Antibody Fv variants against a Rhizobium DUF982 protein

A helical histidine stood out in the target site, met by both antibody chains and flanked by basic side chains and a patch of leucines. The target was a DUF982 domain-containing protein from an unclassified Rhizobium, and the binder was an antibody Fv. Every structure and binding outcome described here was computed, and none was measured.

Target sequence: MINWSNSVEIVFNPAREIRVISNLHDAAQCLLHRWPSKTGKAYSKARTACLNALEGHIPAYYAREAFIAAATEANILRSA

Starting design: VH: EVQLVQSGAEVKKPGASVKVSCKASGYSFTSYWIYWVRQAPGQGLEWIGEISPSSGDGNFNEKFKSRATLTVDTSTSTAYLELSSLRSEDTAVYYCARDELFAYWGQGTLVTVSS VL: DIQMTQSPSSLSASVGDRVTITCKASQNIIFFLAWFQQKPGKAPKGLIYSASTLQSGVPSRFSGSGSGTDFTLTISSLQPEDFATYYCQQDRSEPYTFGQGTKVEIK

The predicted pose of the binder on its target:
Amino acid sequence: MINWSNSVEIVFNPAREIRVISNLHDAAQCLLHRWPSKTGKAYSKARTACLNALEGHIPAYYAREAFIAAATEANILRSA
Amino acid sequence: EVQLVQSGAEVKKPGASVKVSCKASGYSFTSYWIYWVRQAPGQGLEWIGEISPSSGDGNFNEKFKSRATLTVDTSTSTAYLELSSLRSEDTAVYYCARDELFAYWGQGTLVTVSS
Amino acid sequence: DIQMTQSPSSLSASVGDRVTITCKASQNIIFFLAWFQQKPGKAPKGLIYSASTLQSGVPSRFSGSGSGTDFTLTISSLQPEDFATYYCQQDRSEPYTFGQGTKVEIK
């Protein structure tokens, strides 16, 4: 499991479910199976980046930045 | 308790349409995607598509894209699958399931297409 | 589309046997692989997600392993209630695809 040194907090509405995302596994799971919409540009970039980082092709830091951008696009970013 | 309760069995003729309902309870309906899967008699499972109740966005298996419609009614917490231009090979049990991790499934709806 | 191939298609086993079912993906799916159990006339039941994580309430005799393209479901000591059909499914990319199933029968 590849951990980020700083976690990202997101909130899934309308239930207001807060999740603390601290690794690539959990980030990819949220993007694949819980994200509110799968059509955004930042979403597509984050999905690709997280999967590529899981395969060891890019650094985990880059995937974290892409994940933050996707959470911002979806208006679910709470803190980073 | 999370529950997905589907409409009853249907018998249809070739060329007709069918609309299967899936009523959700026990959780925030708009928080999770709804998946649709079917299983022909004695056969394996086939993913039809998915819909987000919050955004209305849907994704389809290309095999079904021209004939399948996924909708939701958030006021009744109900998801719908409509399949048009039915053929005998569409005879199957149709299931709804809630995403994240497919932990919750409806009981299935048998749709029989016969002449 | 990512093709999922299960092996064997069926097997016969006795209560207490160790049962192993394999699943091969046509492309790298990392660990985005789930296992389901289905009994006749019932909806599938999730057993394992992310290749090796047990669903809540699933007995510890079930385990999953593998990554990339080759995955295994193991039942360490088969019980009477475990006679069913088992399916793998990849959830890395749409369309989500299932293996053809493995029927586990009483010997």
């Amino acid at each position: 499991m590849i951990n980020w040194s700083n976690s990202v907090e997101i909130v899934f509405n309308p239930a207001r479910e807060i999740r603390v995302i601290s690794n690539l596994h959990d980030a990819a799971q949220c993007l694949l199976h819980r994200w509110p919409s799968k059509t955004g540009k930042a979403y597509s970039k984050a999905r690709t980046a997280c999967l590529n980082a899981l395969e060891g092709h890019i650094p985990a830091y880059y995937a974290r930045e892409a994940f933050i951008a996707a959470a911002t696009e979806a208006n679910i970013l709470r803190s980073a | 308790e999370v529950q997905l309760v589907q409409s009853g069995a249907e018998v249809k003729k070739p060329g007709a349409s069918v609309k299967v309902s899936c009523k959700a309870s026990g959780y925030s309906f708009t928080s999770y995607w709804i998946y649709w899967v079917r299983q022909a008699p004695g056969q394996g499972l086939e993913w039809i598509g998915e819909i987000s109740p919050s955004s209305g966005d849907g994704n389809f298996n290309e095999k079904f894209k021209s004939r399948a419609t996924l909708t939701v009614d958030t006021s009744t917490s109900t998801a719908y699958l409509e399949l048009s231009s039915l053929r005998s090979e569409d005879t199957a049990v149709y299931y709804c399931a809630r995403d994240e991790l497919f932990a919750y499934w409806g009981q299935g709806t048998l749709v029989t297409v016969s002449s | 589309d990512i093709q999922m191939t299960q092996s064997p298609s069926s097997l016969s086993a006795s209560v207490g046997d160790r049962v192993t079912i394999t699943c091969k993906a046509s492309q790298n799916i990392i660990f985005f692989l789930a296992w389901f159990q289905q009994k006749p006339g019932k909806a599938p039941k999730g057993l394992i997600y992310s290749a090796s994580t047990l669903q809540s309430g699933v007995p510890s005799r079930f385990s999953g392993s593998g990554s990339g393209t080759d995955f295994t479901l193991t039942i360490s000591s088969l019980q009477p209630e475990d006679f069913a059909t088992y399916y793998c499914q990849q959830d890395r990319s749409e369309p989500y695809t299932f293996g053809q199933g493995t029927k586990v029968e009483i010997k």

Numbering is sequential along each chain and follows no antibody scheme. Binder residues are labelled heavy-chain or light-chain.

Variant 1. Heavy-chain D99→E lengthened a CDR-H3 aspartate that hydrogen-bonded to target H33 and rested against it. The substitution was predicted to be harmless but offered no gain, so the starting design remained the current lead. The glutamate still lay against H33 and traded the hydrogen bond for a salt bridge with target K38, perhaps a roughly even exchange.

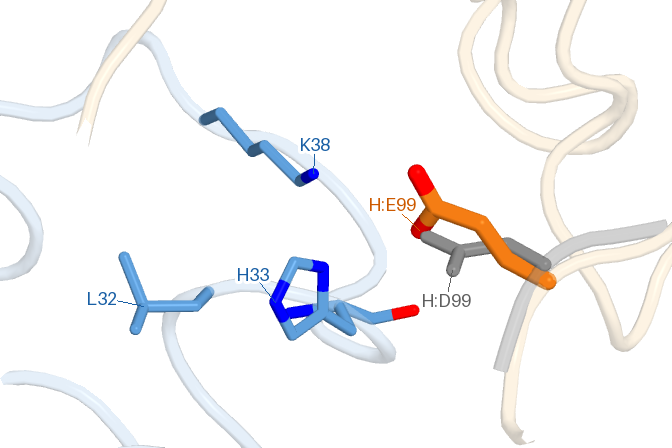
Heavy-chain D99→E is shown with the old side chain in gray, the new one in orange, and target L32, H33 and K38 in blue. These views use one predicted model apiece and draw its polar contacts as dashes; the text goes by what most predictions agree on, which may be fewer bonds.

Variant 2. Light-chain F32→L/S50→H replaced a CDR-L1 ring nestled among target A28, L32, L51 and L54, and a CDR-L2 serine hydrogen-bonded to target Q29. The predicted effect was strongly negative, and the pair was dropped. No reliable bound arrangement emerged. Leucine may have filled the hydrophobic patch poorly, or histidine may have crowded its neighbours.

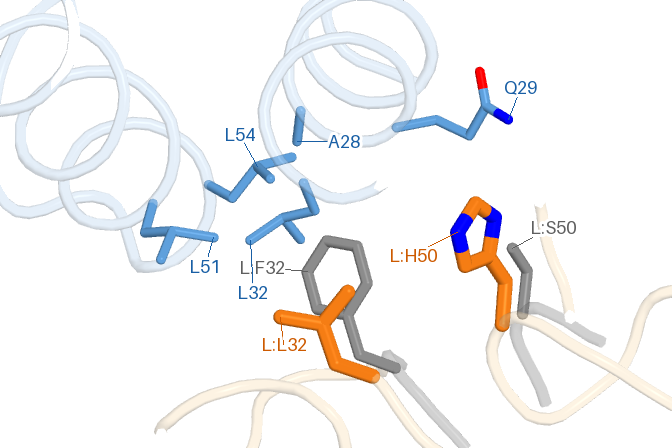
Light-chain F32→L/S50→H appears beside target A28, Q29, L32, L51 and L54.

Variant 3. Heavy-chain E100→P changed a CDR-H3 glutamate that formed salt bridges with target R19 and R34. The variant scored far below the current lead and was set aside. The complex could not be modelled with confidence. Proline removes the negative charge and constrains the backbone, and either could have unsettled a loop facing arginines.

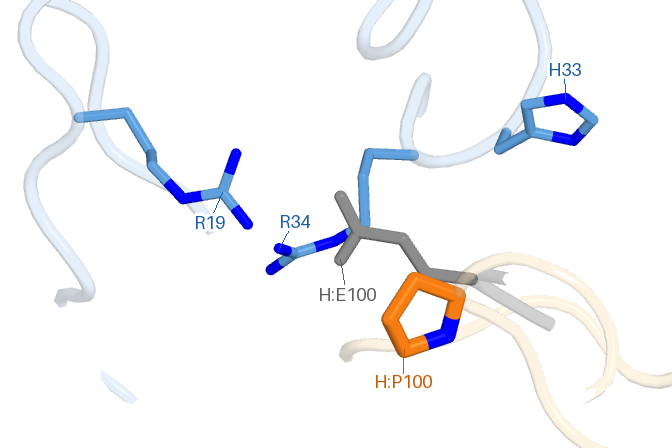
Heavy-chain E100→P is drawn with target R19, H33 and R34.

Variant 4. Heavy-chain S31→G/light-chain E94→L altered a CDR-H1 serine whose backbone hydrogen-bonded to target R34, and a CDR-L3 glutamate paired with target K38 and R47. The predicted effect was neutral, and neither substitution was kept. Glycine preserved the backbone bond, which needs no side chain, while leucine only grazed R47. The lost salt bridges may have mattered little, or been offset by a new contact between heavy-chain S28 and target P14.

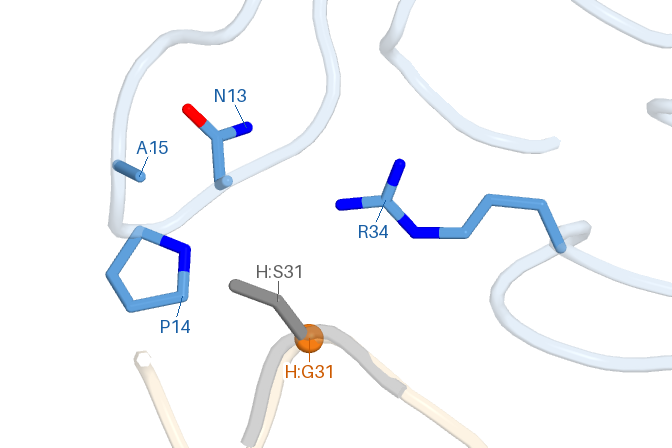
Heavy-chain S31→G is shown near target N13, P14, A15 and R34.

Variant 5. Heavy-chain S54→V/light-chain D91→L exchanged a CDR-H2 serine that scarcely reached target P36, and a CDR-L3 aspartate that leaned on and hydrogen-bonded to target H33. This variant was predicted to bind more tightly and became the current lead. Valine settled against P36, and leucine lay against H33 while bonding to it through the backbone, although light-chain S50 lost its bond to target Q29. Nonpolar contact with the proline and histidine rings plausibly helped, but neither substitution was tested alone.

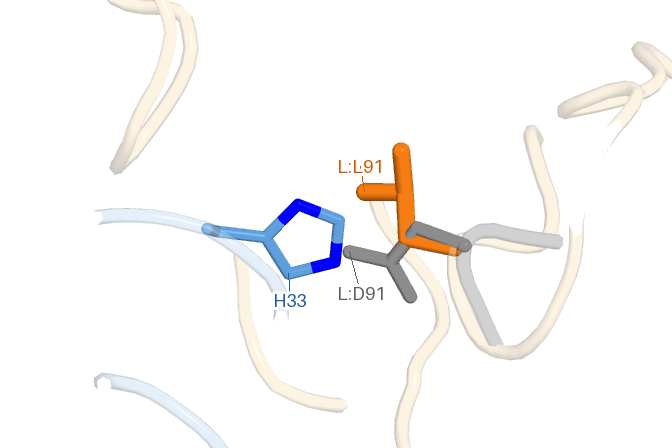
Light-chain D91→L is drawn next to target H33.

Variant 6. Heavy-chain D99→E was repeated in the new background, where the aspartate touched target H33 without a hydrogen bond. This time the predicted effect was positive, and the substitution was carried forward. The glutamate only brushed target H33 and K38, so its own contacts did not explain the gain. Elsewhere, heavy-chain Y32 gained a hydrogen bond to target E17 and heavy-chain E100 met target Q29, suggesting a small shift in fit that depended on the surrounding sequence.

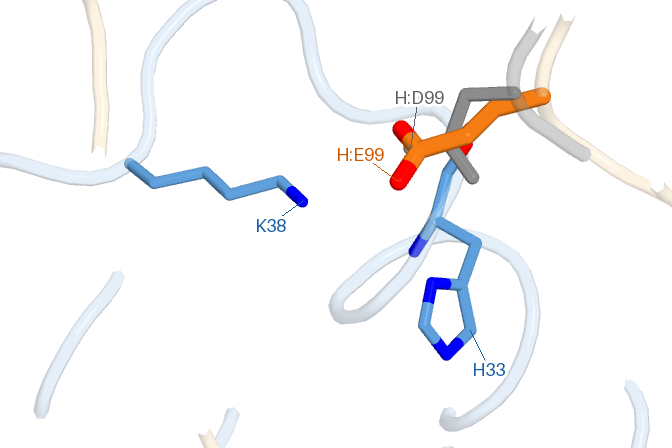
Heavy-chain D99→E appears with target H33 and K38.

Variant 7. Heavy-chain E99→Y/light-chain I30→N replaced the glutamate skimming target H33 and K38, and a CDR-L1 isoleucine resting on target L54 and E55. The variant was predicted to bind more weakly, leaving the current lead in place. Tyrosine found no lasting contact, and asparagine only grazed target L51, L54 and E55. Poorer cover of the leucine patch, or loss of an acid near K38, probably outweighed gains such as a hydrogen bond from heavy-chain Y35 to target H33.

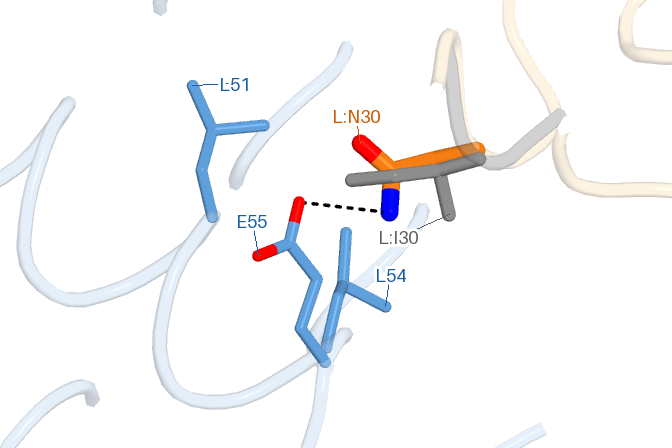
Light-chain I30→N is shown beside target L51, L54 and E55.

Variant 8. Heavy-chain D57→E/light-chain I30→L extended a CDR-H2 aspartate bonded to the backbone of target K38, and reshaped the isoleucine lying on target L54 and E55. The pair scored above the current lead and replaced it. Glutamate kept the backbone bond, added a hydrogen bond to target S37 and lay along K38 and T39, while leucine retained the isoleucine's partners. The longer reach of glutamate was a plausible, though not isolated, cause. The gain came despite lost hydrogen bonds from heavy-chain S55 to target P36 and from light-chain N28 to target E55.

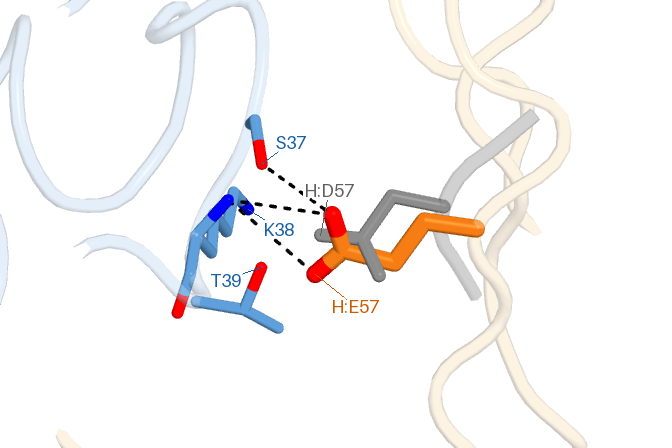
Heavy-chain D57→E is drawn with target S37, K38 and T39.

Variant 9. Heavy-chain L101→H/light-chain E94→L changed a CDR-H3 leucine at the fringe of target Q29, and a glutamate that by then had no stable target partner. The combination was predicted to be helpful and became the current lead. Histidine pressed against Q29, heavy-chain E99 closed in on target H33, and the new leucine made no steady contact. A polar ring suits a glutamine neighbour, which made histidine the likelier contributor, though the pairing left this unproven.

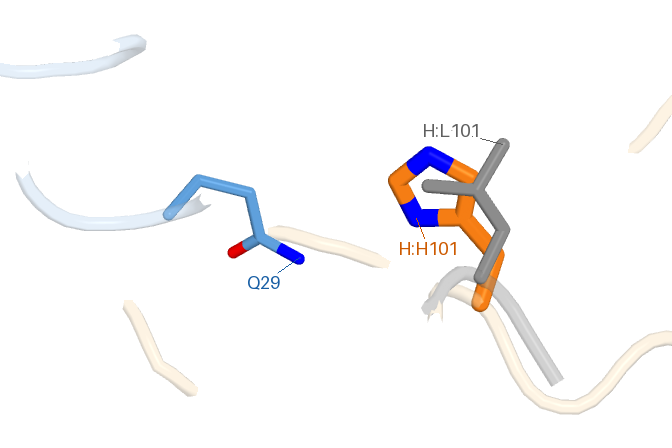
Heavy-chain L101→H appears next to target Q29.

Variant 10. Heavy-chain S31→T/light-chain S50→D replaced two serines. The first hydrogen-bonded to the backbone of target N13 and, through its own backbone, to target R34; the second lightly touched target H25 and Q29. The predicted effect was negative, and both were discarded. Threonine engaged target N13 and A15, and aspartate met H25. However, heavy-chain E99 lost its salt bridge with target K38, and heavy-chain E100 left target H33 while pairing with R34. The added peripheral contacts may have come at the expense of the central fit.

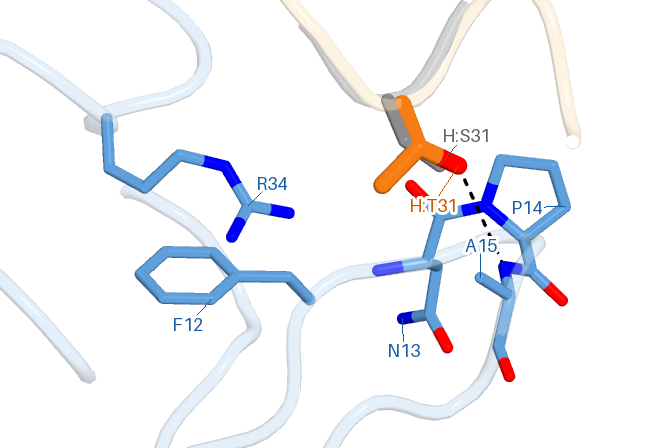
Heavy-chain S31→T is shown with target F12, N13, P14, A15 and R34.

Variant 11. Heavy-chain S28→Y/E99→R enlarged a CDR-H1 serine that grazed target P14 and A15, and reversed the charge of the glutamate touching target H33 and paired with K38. Predicted binding was much weaker, so the current lead stood. Tyrosine covered P14 and A15, and arginine hydrogen-bonded to H33 and the backbone of target L32. Arginine also brought a positive charge close to K38, and that repulsion probably outweighed the new contacts.

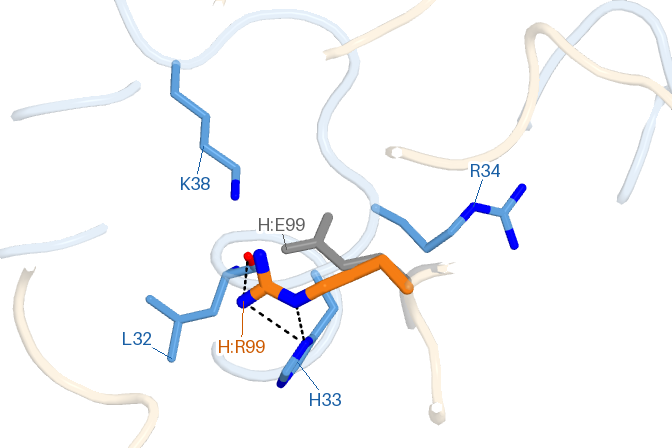
Heavy-chain E99→R is drawn among target L32, H33, R34 and K38.

Variant 12. Heavy-chain E57→L/light-chain R92→L put leucines in place of the glutamate lying along target S37, K38 and T39, and a CDR-L3 arginine salt-bridged to target E55. The variant scored far below the current lead and was not kept. Heavy-chain L57 scarcely reached T39, while light-chain L92 rested on target L51. Leucine side chains can supply neither hydrogen bonds nor charge, and the new hydrophobic contact apparently did not compensate.

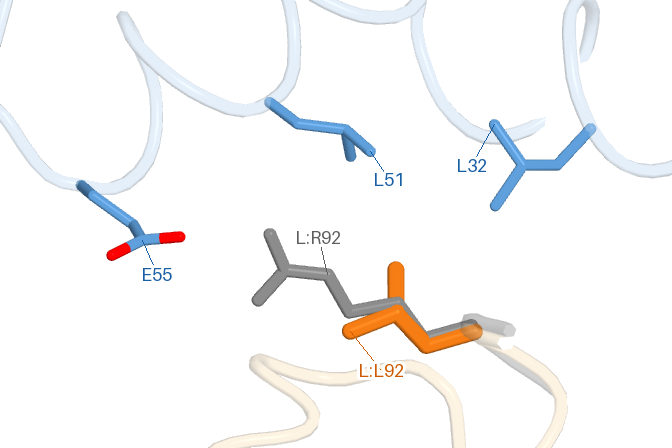
Light-chain R92→L appears with target L32, L51 and E55.

Variant 13. Heavy-chain W33→G/E99→Y changed a CDR-H1 tryptophan that bonded to the backbone of target W35 and lay against K38, along with the glutamate contacting target H33 and K38. The pair was predicted to be very harmful and was dropped. The antibody could not be placed reliably on the target. Both substitutions removed partners of K38, and losing the large indole ring may also have left a cavity.

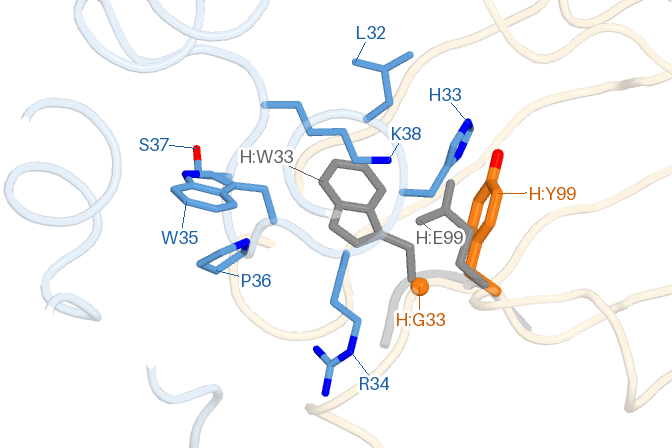
Heavy-chain W33→G/E99→Y is laid onto the earlier design's pose, with target L32 through K38 drawn.

Variant 14. Heavy-chain E50→D/light-chain L30→I shortened a CDR-H2 glutamate salt-bridged to target K38, and restored isoleucine where leucine touched target L54 and E55. The predicted effect was strongly negative, and the current lead was retained. Isoleucine kept the same partners, but aspartate had no steady target contact. The likelier cause was that the shorter acid, despite its identical charge, could not reach the lysine.

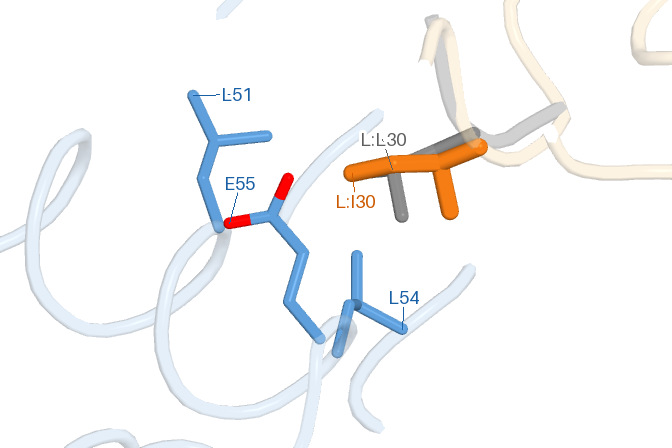
Light-chain L30→I is shown near target L51, L54 and E55.

Variant 15. Light-chain R92→P replaced the arginine paired with target E55. It was predicted to bind far more weakly and was set aside. No dependable model of the complex resulted. As with leucine here in variant 12, the positive charge was gone, though proline may also have distorted CDR-L3.

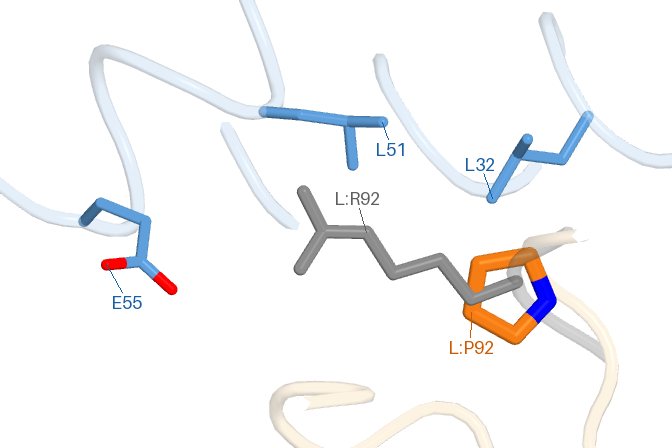
Light-chain R92→P is drawn beside target L32, L51 and E55.

The best design overall was variant 9, which scored far above the start and had a confidently predicted interface. It carried heavy-chain S54→V/D57→E/D99→E/L101→H and light-chain I30→L/D91→L/E94→L.

Final design: VH: EVQLVQSGAEVKKPGASVKVSCKASGYSFTSYWIYWVRQAPGQGLEWIGEISPVSGEGNFNEKFKSRATLTVDTSTSTAYLELSSLRSEDTAVYYCAREEHFAYWGQGTLVTVSS VL: DIQMTQSPSSLSASVGDRVTITCKASQNILFFLAWFQQKPGKAPKGLIYSASTLQSGVPSRFSGSGSGTDFTLTISSLQPEDFATYYCQQLRSLPYTFGQGTKVEIK

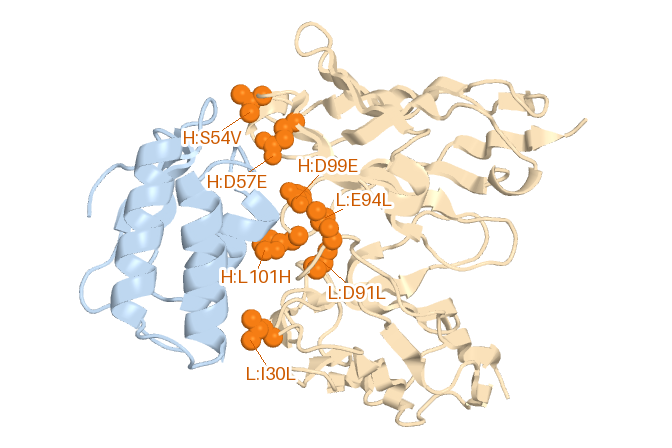
The whole final complex shows the target in pale blue and the binder in pale orange, with side chains that differ from the start as orange spheres.

Against this target, the predictions favored long acidic side chains facing the basic part of the site. Heavy-chain E50 and E99 paired with target K38, heavy-chain E100 paired with target R19, and heavy-chain E57 followed the target loop from S37 to T39. Heavy-chain W33 added a broad ring against the same lysine, and heavy-chain H101 offered a polar ring to target Q29.

From the light chain, the predictions favored mostly hydrophobic cover. Light-chain L30, F31 and F32 spread over the patch around target L32, L51 and L54, while light-chain L91 and Y96 flanked target H33. Light-chain R92 supplied a positive charge for target E55.

The predictions disfavored proline at heavy-chain 100 or light-chain 92. Paired substitutions, less firmly, argued against arginine or tyrosine at heavy-chain 99, a shorter acid at heavy-chain 50, loss of the rings at heavy-chain 33 or light-chain 32, a small polar residue at light-chain 30, and leucine at heavy-chain 57 or light-chain 92. Extra contacts at the rim did not rescue variants that lost a salt bridge to target K38.